# Side-chain replacements in a minibinder against a bacterial glutathione peroxidase

The starting design is an 85-residue minibinder with two helices, the second of which lies against the target, a bacterial glutathione peroxidase. All structures and outcomes described here are computed predictions, not experimental measurements.

Target sequence: MTIAEIDLLLIDGTQGALALTDSKVTLVVNVASQCGLTPQYEGLVRLHDTYLEKGLVVLGVPCNQFMAQEPGSHEEIATFCSNNYGVDFPMTEKIEVNGEGRHALYEALTPVADSEGHSGDIRWNFEKFLIGRDGAVIGRFSPTVEPGDEAIISAIEAALIA

Starting design: DLVEEINFFERLVERVLNRIHDFLASIIDRIFDYLHERFVERGLIDPDELFGMKMMVYDPVGRIIFGIRMRFRGLFRRLRRRARQ

Predicted starting complex, target first:
Amino acid sequence: MTIAEIDLLLIDGTQGALALTDSKVTLVVNVASQCGLTPQYEGLVRLHDTYLEKGLVVLGVPCNQFMAQEPGSHEEIATFCSNNYGVDFPMTEKIEVNGEGRHALYEALTPVADSEGHSGDIRWNFEKFLIGRDGAVIGRFSPTVEPGDEAIISAIEAALIA
Amino acid sequence: DLVEEINFFERLVERVLNRIHDFLASIIDRIFDYLHERFVERGLIDPDELFGMKMMVYDPVGRIIFGIRMRFRGLFRRLRRRARQ
Repeated sequence: MTIAEIDLLLIDGTQGALALTDSKVTLVVNVASQCGLTPQYEGLVRLHDTYLEKGLVVLGVPCNQFMAQEPGSHEEIATFCSNNYGVDFPMTEKIEVNGEGRHALYEALTPVADSEGHSGDIRWNFEKFLIGRDGAVIGRFSPTVEPGDEAIISAIEAALIA
Repeated sequence: DLVEEINFFERLVERVLNRIHDFLASIIDRIFDYLHERFVERGLIDPDELFGMKMMVYDPVGRIIFGIRMRFRGLFRRLRRRARQ
């Protein structure tokens, strides 16, 4: 089973959020509207806009598991993101990323370690995973690594060439 | 014109808030990098526990800056509305 075959709804309720990632380099980010890291949406929009035509998809995954910082409905989340940050990349339905109710997407992502050797549970809002065009998870980045960080940009550019 | 002056001041406020946030984040990063080198690498603190402690400082700083930003955005929206009348 590839990541693209995993069932997940877009935030508007349509199927196939992960089918959008098929044959794309994808940056998957668990997100929240009421987090101190929420301003990272600006950098995520810039990555999406910069690399869209080269084959990057940014995928925002709302999650309420970290200090209950994403309590809103899907409509409230989508409105917040559009109004405050101009988010134009795909957003999924709200899911769990840790624990017994962990979505199959995060079962597939969490075995991969970041450059510091961390694997397993998601640490906080805005943890990032890079998925290559072939569906392989090729990078994991701590919540505090900004979207504009050279580590993320270099990984994206390398993945797009491959 | 007056709307463009308001837009200029809004951009200035946003730039100042971004610089303040970046500065505070860099201080938090330096402190927790030091704690990692001194205590995690010696096996005295669990790295996941230290990360949680870092986020307990990081998150409130970001939330305060965001709150201030939203109040200024609201003010500039009202000023633009009045300027267009």

Along helix 2, binder Phe51 rests against target Arg123 and Pro143, Met55 against Leu37 and Trp124, and Tyr58 against Leu37 and Thr144. Binder Asp59 hydrogen-bonds to the target's Gln69 and Gly36 backbone while touching Trp124. Further along, binder Arg63 meets target Cys35, Phe66 meets Phe80 and Tyr85, and Arg73 bonds to the Asn84 backbone. Each variant is made from, and compared with, the best design so far, called the parent sequence.

## Gly52Phe

For the Gly52Phe variant, the predicted strength of binding grows. Glycine at this helix 2 position has no stable contact, whereas phenylalanine lies against target Trp124, and binder Met56 gains a contact with target Met67. The new ring probably helps by burying more of the indole surface. The replacement is carried forward.

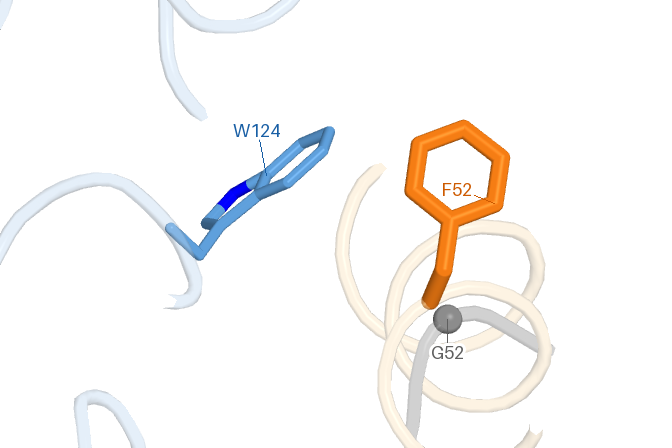
Gly52Phe beside target Trp124, with the old side chain in gray, the new one in orange and the target in blue. Dashes in these pictures mark polar contacts in a single prediction; a bond that most other predictions lack is treated as absent in the text.

## Asp59Glu/Arg73Lys

Compared with the parent sequence, Asp59Glu/Arg73Lys is predicted to be far worse. In the parent, binder Asp59 bonds to target Gly36 and Gln69, while Arg73 only grazes target Glu42. The variant cannot be placed reliably on the target and is discarded. Both helix 2 replacements preserve charge, so geometry is the likelier problem: glutamate may be too long for the aspartate's hydrogen bonds, although its effect is not isolated.

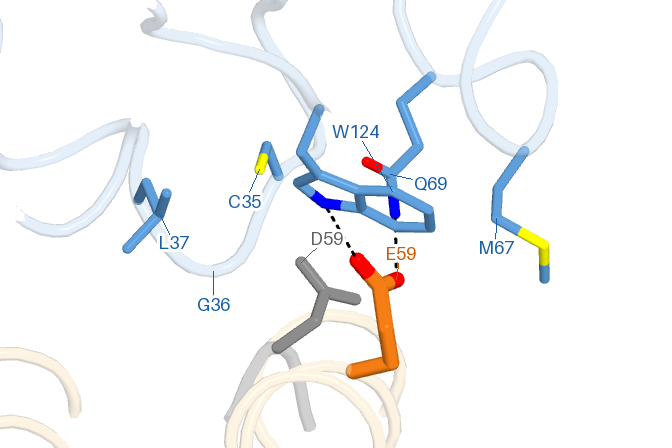
Asp59Glu among target Gly36, Gln69, Trp124 and their neighbours.

## His21Arg/Asp22Arg

Under His21Arg/Asp22Arg, modelled affinity for the target goes up. Neither original helix 1 residue has a lasting contact, but Arg21 forms a salt bridge with target Glu146, while Arg22 stays free. Binder Arg69 also pairs with target Glu42. Long, positive side chains plausibly suit these acidic residues, though the two replacements cannot be credited separately. Both are kept.

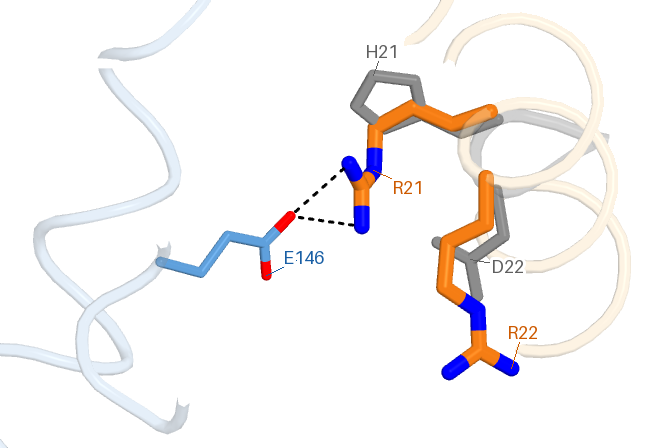
His21Arg/Asp22Arg with target Glu146.

## Val3Glu/Phe9Leu

For Val3Glu/Phe9Leu, the expected strength of binding persists. These positions early in helix 1 have no stable target contact before or after, which probably explains why they matter little. The parent sequence is retained.

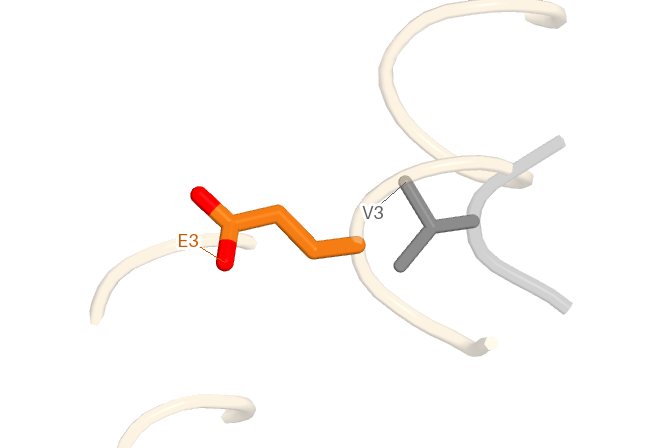
Val3Glu, with no target residue near enough to draw.

## Arg69Gln/Met70Leu

Against the parent sequence, Arg69Gln/Met70Leu is computed to be better. On helix 2, binder position 69 trades its salt bridge for light contact with target Pro39, Glu42 and Tyr85. Leu70 brushes target Phe80 and Asn84, where methionine has no regular partner. Binder Phe66 gains packing against target Thr38 and Phe80, while Met56 leaves target Met67. A closer fit may outweigh the lost ion pair. Both replacements enter the parent sequence.

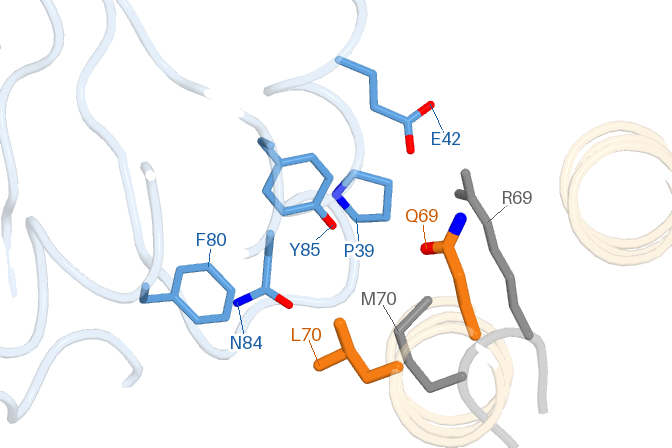
Arg69Gln/Met70Leu facing target Pro39, Glu42, Phe80, Asn84 and Tyr85.

## Met55Trp/Tyr58Trp

Under Met55Trp/Tyr58Trp, predicted affinity goes down sharply. In the parent, these helix 2 residues are central, Met55 against target Trp124 and Thr144, and Tyr58 against target Leu37 and Thr144. The variant has no dependable bound arrangement and is dropped. Two indoles may be more than this space can hold.

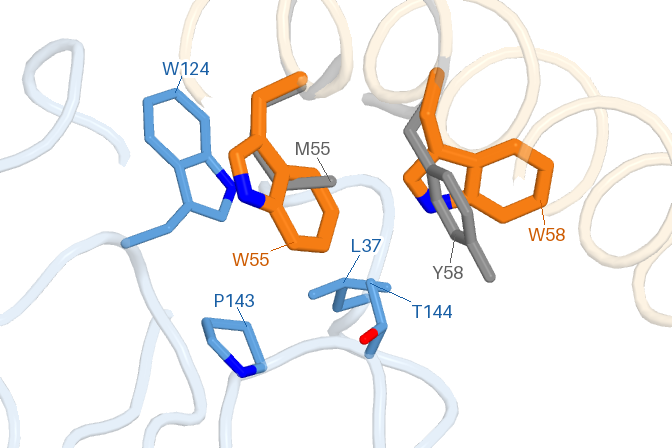
Met55Trp/Tyr58Trp with target Leu37, Trp124, Pro143 and Thr144.

## Asp48Gly/Phe51Glu

For Asp48Gly/Phe51Glu, the computed strength of binding shrinks greatly. Early in helix 2, glycine loses the aspartate's hydrogen bond to target His118. Glu51 still touches target Arg123, but gives up the ring's contact with Pro143. The missing bond, reduced nonpolar burial and glycine's flexibility could all contribute. Neither replacement is kept.

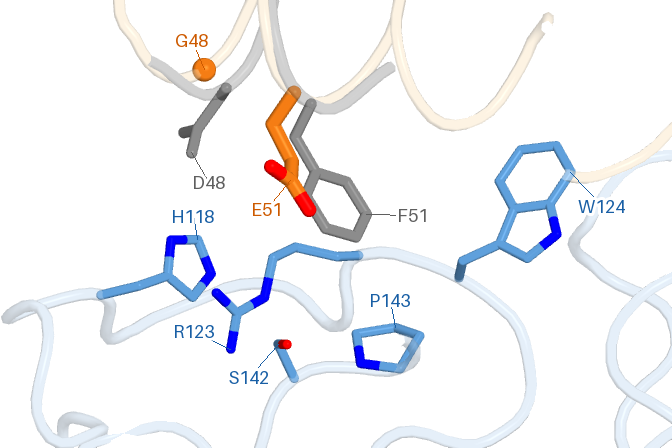
Asp48Gly/Phe51Glu near target His118, Arg123 and Pro143.

## Met55Phe/Asp59His

Relative to the parent sequence, Met55Phe/Asp59His is predicted to be far worse. On helix 2, rigid rings replace the flexible methionine beside target Trp124 and the aspartate bonded to target Gly36 and Gln69. No trustworthy placement emerges, possibly through crowding or lost hydrogen bonds, and the variant is set aside.

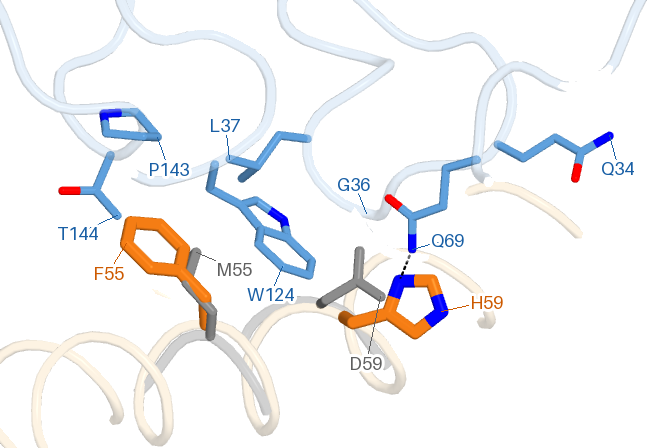
Met55Phe/Asp59His around target Gly36, Gln69, Trp124 and Thr144.

## Glu14Asn/Arg63Glu

Under Glu14Asn/Arg63Glu, modelled affinity falls steeply. Asn14, on helix 1, removes a negative charge near target Glu42 and makes no stable contact. On helix 2, Arg63 lies against target Cys35 and Gly36, but glutamate reaches only Gly36. Binder Met56 regains target Met67, while Asp48 loses its bond to target His118. Since relieving repulsion should help, Arg63Glu is the more plausible cause, though untested alone. The parent sequence stands.

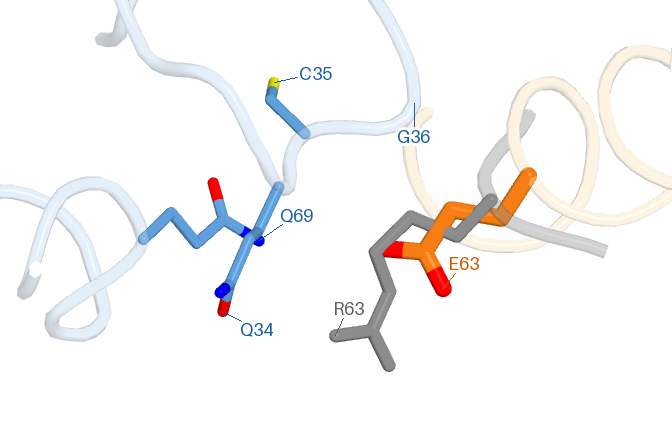
Arg63Glu beside target Gln34, Cys35, Gly36 and Gln69.

## Phe51Asp/Tyr58Thr

For Phe51Asp/Tyr58Thr, the predicted strength of binding shrinks. Where the helix 2 rings sit snugly, Asp51 merely skims target Arg123, and Thr58 skims target Leu37 and Thr144. Binder Asp48 and Met56 also lose target His118 and Trp124, respectively. Short polar side chains probably cover this surface poorly, and neither is adopted.

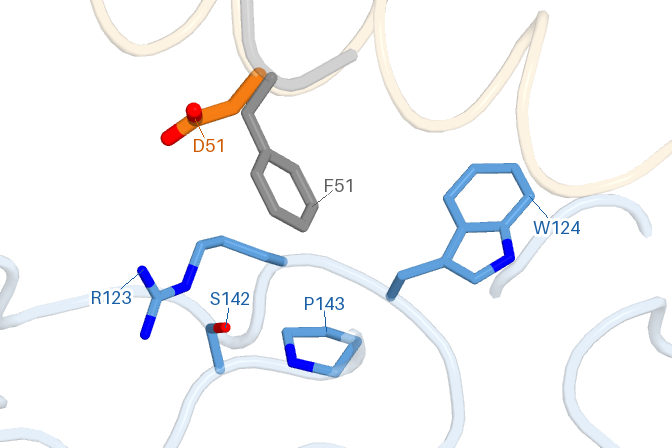
Phe51Asp with target Arg123, Trp124, Ser142 and Pro143.

## Asp48Leu/Asp59Ser

Beside the parent sequence, Asp48Leu/Asp59Ser is computed to be far worse. On helix 2, leucine's side chain cannot hydrogen-bond to target His118, and serine may be too short to bridge target Gly36 and Gln69. Either could explain why the complex cannot be modelled with confidence. The variant is discarded.

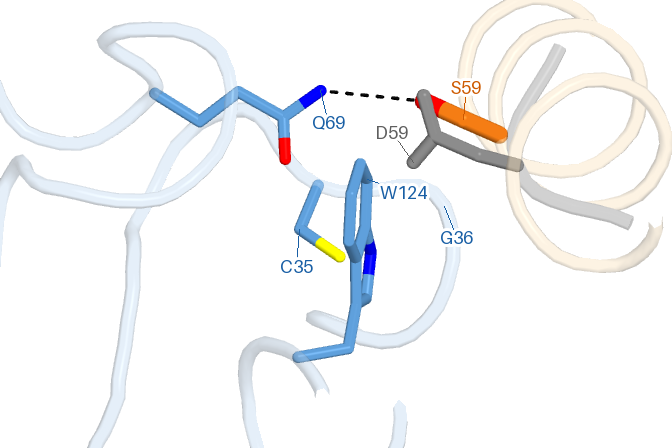
Asp59Ser near target Cys35, Gly36, Gln69 and Trp124.

## Glu14Lys/Asp48Trp

Under Glu14Lys/Asp48Trp, expected affinity goes down greatly. Binder Lys14 turns like-charge proximity to target Glu42 into a salt bridge, while Trp48 exchanges the bond to target His118 for contact with Arg123. The binder shifts, separating Phe66 from target Thr38 and Arg73 from the target Asn84 backbone. Bulk at position 48 may outweigh the new ion pair. Neither replacement is retained.

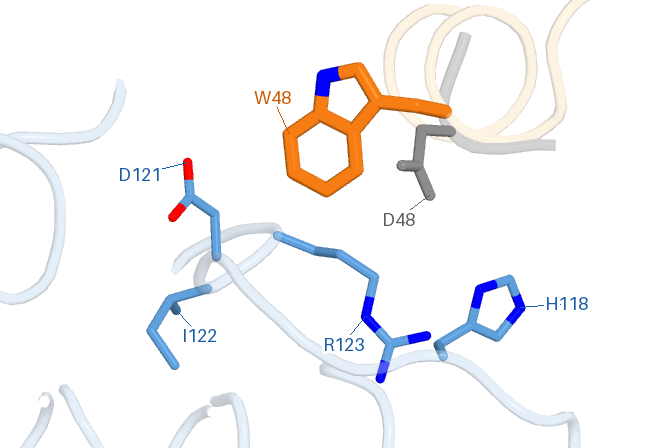
Asp48Trp with target His118, Asp121, Ile122 and Arg123.

## Phe66Leu/Arg73Lys

For Phe66Leu/Arg73Lys, the modelled strength of binding grows. On helix 2, Leu66 keeps target Thr38 and Pro39 but releases Phe80 and Tyr85. Lys73 preserves arginine's links to target Glu42 and the Asn84 backbone, adding packing against Asn84 and Tyr85. Binder Leu70 settles onto target Phe80, while Asn18 and Arg77 gain hydrogen bonds to target Glu42 and the Asn83 backbone, respectively. The smaller side chains may allow a closer approach. Both are carried forward, and tolerance of Lys73 points to Asp59Glu as the likelier problem in their earlier pairing.

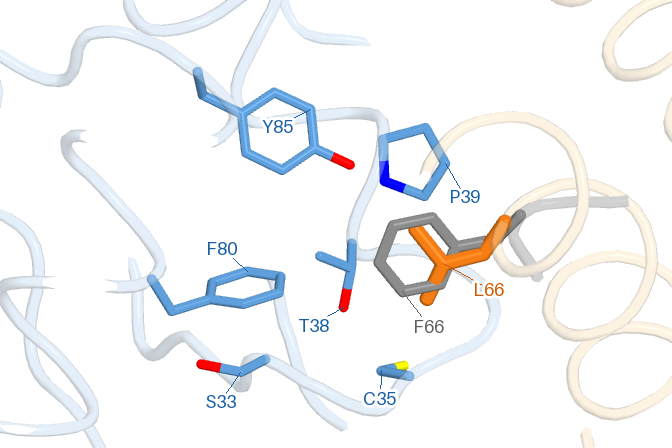
Phe66Leu among target Thr38, Pro39, Phe80 and Tyr85.

## Leu12Arg

Compared with the parent sequence, Leu12Arg is predicted to be roughly equivalent. Neither side chain at this helix 1 position engages the target steadily, so the added charge apparently finds no partner. It is not kept.

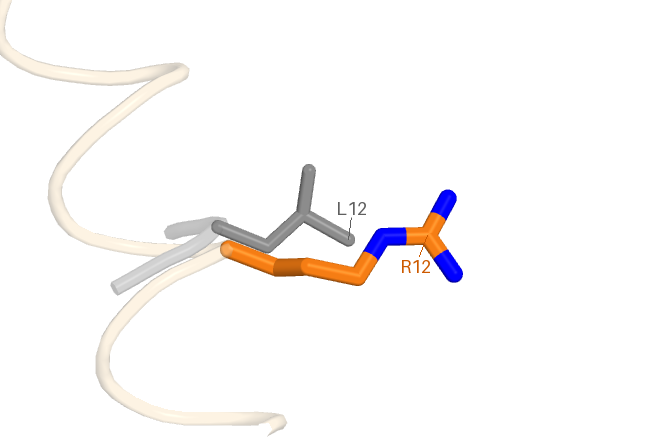
Leu12Arg, with no target residue within drawing distance.

## Val40Ala/Ala83Leu

Under Val40Ala/Ala83Leu, computed affinity holds steady. Position 40 on helix 1 and position 83 on helix 2 remain outside the interface, where these changes in size seem unimportant. The parent sequence stays.

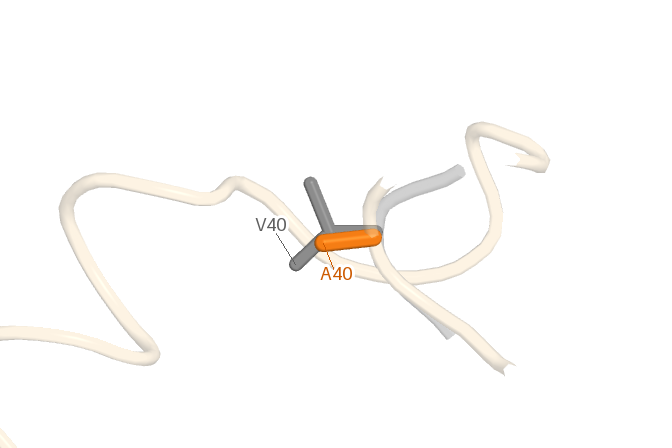
Val40Ala, shown without any nearby target residue.

## Leu12Arg/Ser26Asn

For Leu12Arg/Ser26Asn, the predicted strength of binding persists. Both helix 1 positions lack lasting target contacts before and after, consistent with Leu12Arg alone. Neither replacement is adopted.

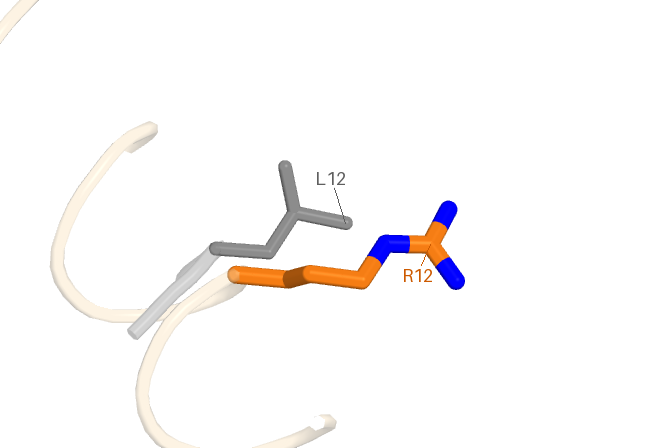
Leu12Arg in this variant, with no target residue close by.

## Leu2Glu/Arg42Asn

Against the parent sequence, Leu2Glu/Arg42Asn is modelled as about equivalent. Binder positions 2, in helix 1, and 42, in the loop, have no regular target partner in either form, which may explain why the charge changes are tolerated. The parent sequence is unchanged.

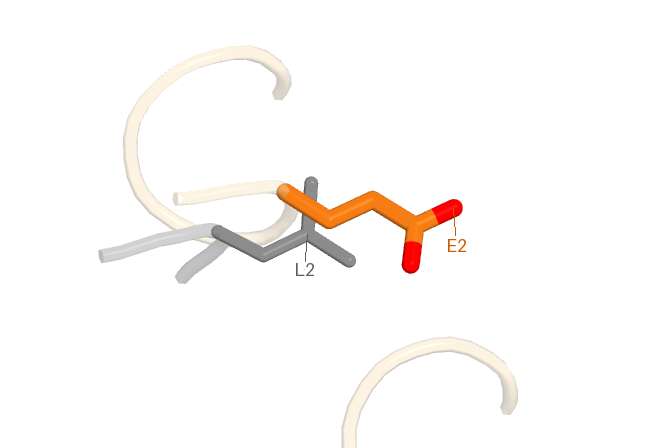
Leu2Glu, too far from the target for any of its residues to appear.

## The final design

The best design is Gly52Phe/His21Arg/Asp22Arg/Arg69Gln/Met70Leu/Phe66Leu/Arg73Lys. It is predicted to bind far better than the start, with a confidently modelled interface.

Final sequence: DLVEEINFFERLVERVLNRIRRFLASIIDRIFDYLHERFVERGLIDPDELFFMKMMVYDPVGRIILGIQLRFKGLFRRLRRRARQ

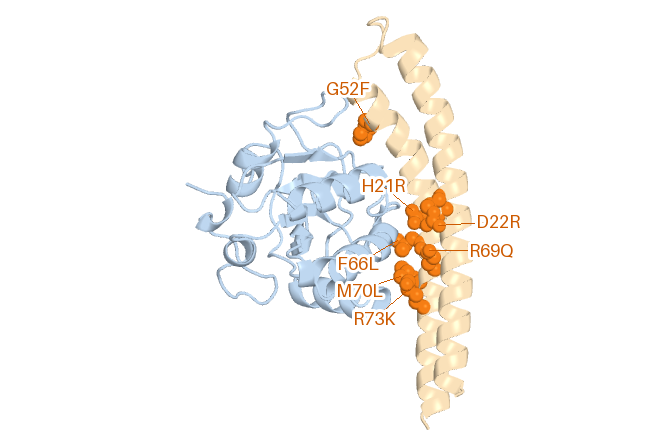
The final complex, with the target in pale blue, the binder in pale orange and side chains differing from the start as orange spheres.

The predictions favor an interface carried by helix 2. Its core is nonpolar or aromatic, with binder Phe51, Phe52, Met55, Met56 and Tyr58 covering the surface around target Leu37, Trp124 and Pro143. Aspartates at 48 and 59 supply hydrogen bonds, and the long Arg63 lies along target Gln34 to Gly36. Further on, the favored combination has leucines at 66 and 70, glutamine at 69, and Lys73 and Arg77 bonding to the target backbone. From helix 1, Asn18 and Arg21 reach target Glu42 and Glu146.

The predictions disfavor replacing either interface aspartate, placing large rings at 55, making 51 or 63 acidic, or exchanging Tyr58 for tryptophan or threonine, although each warning rests on paired replacements. Variants confined to positions away from the interface leave predicted binding about the same.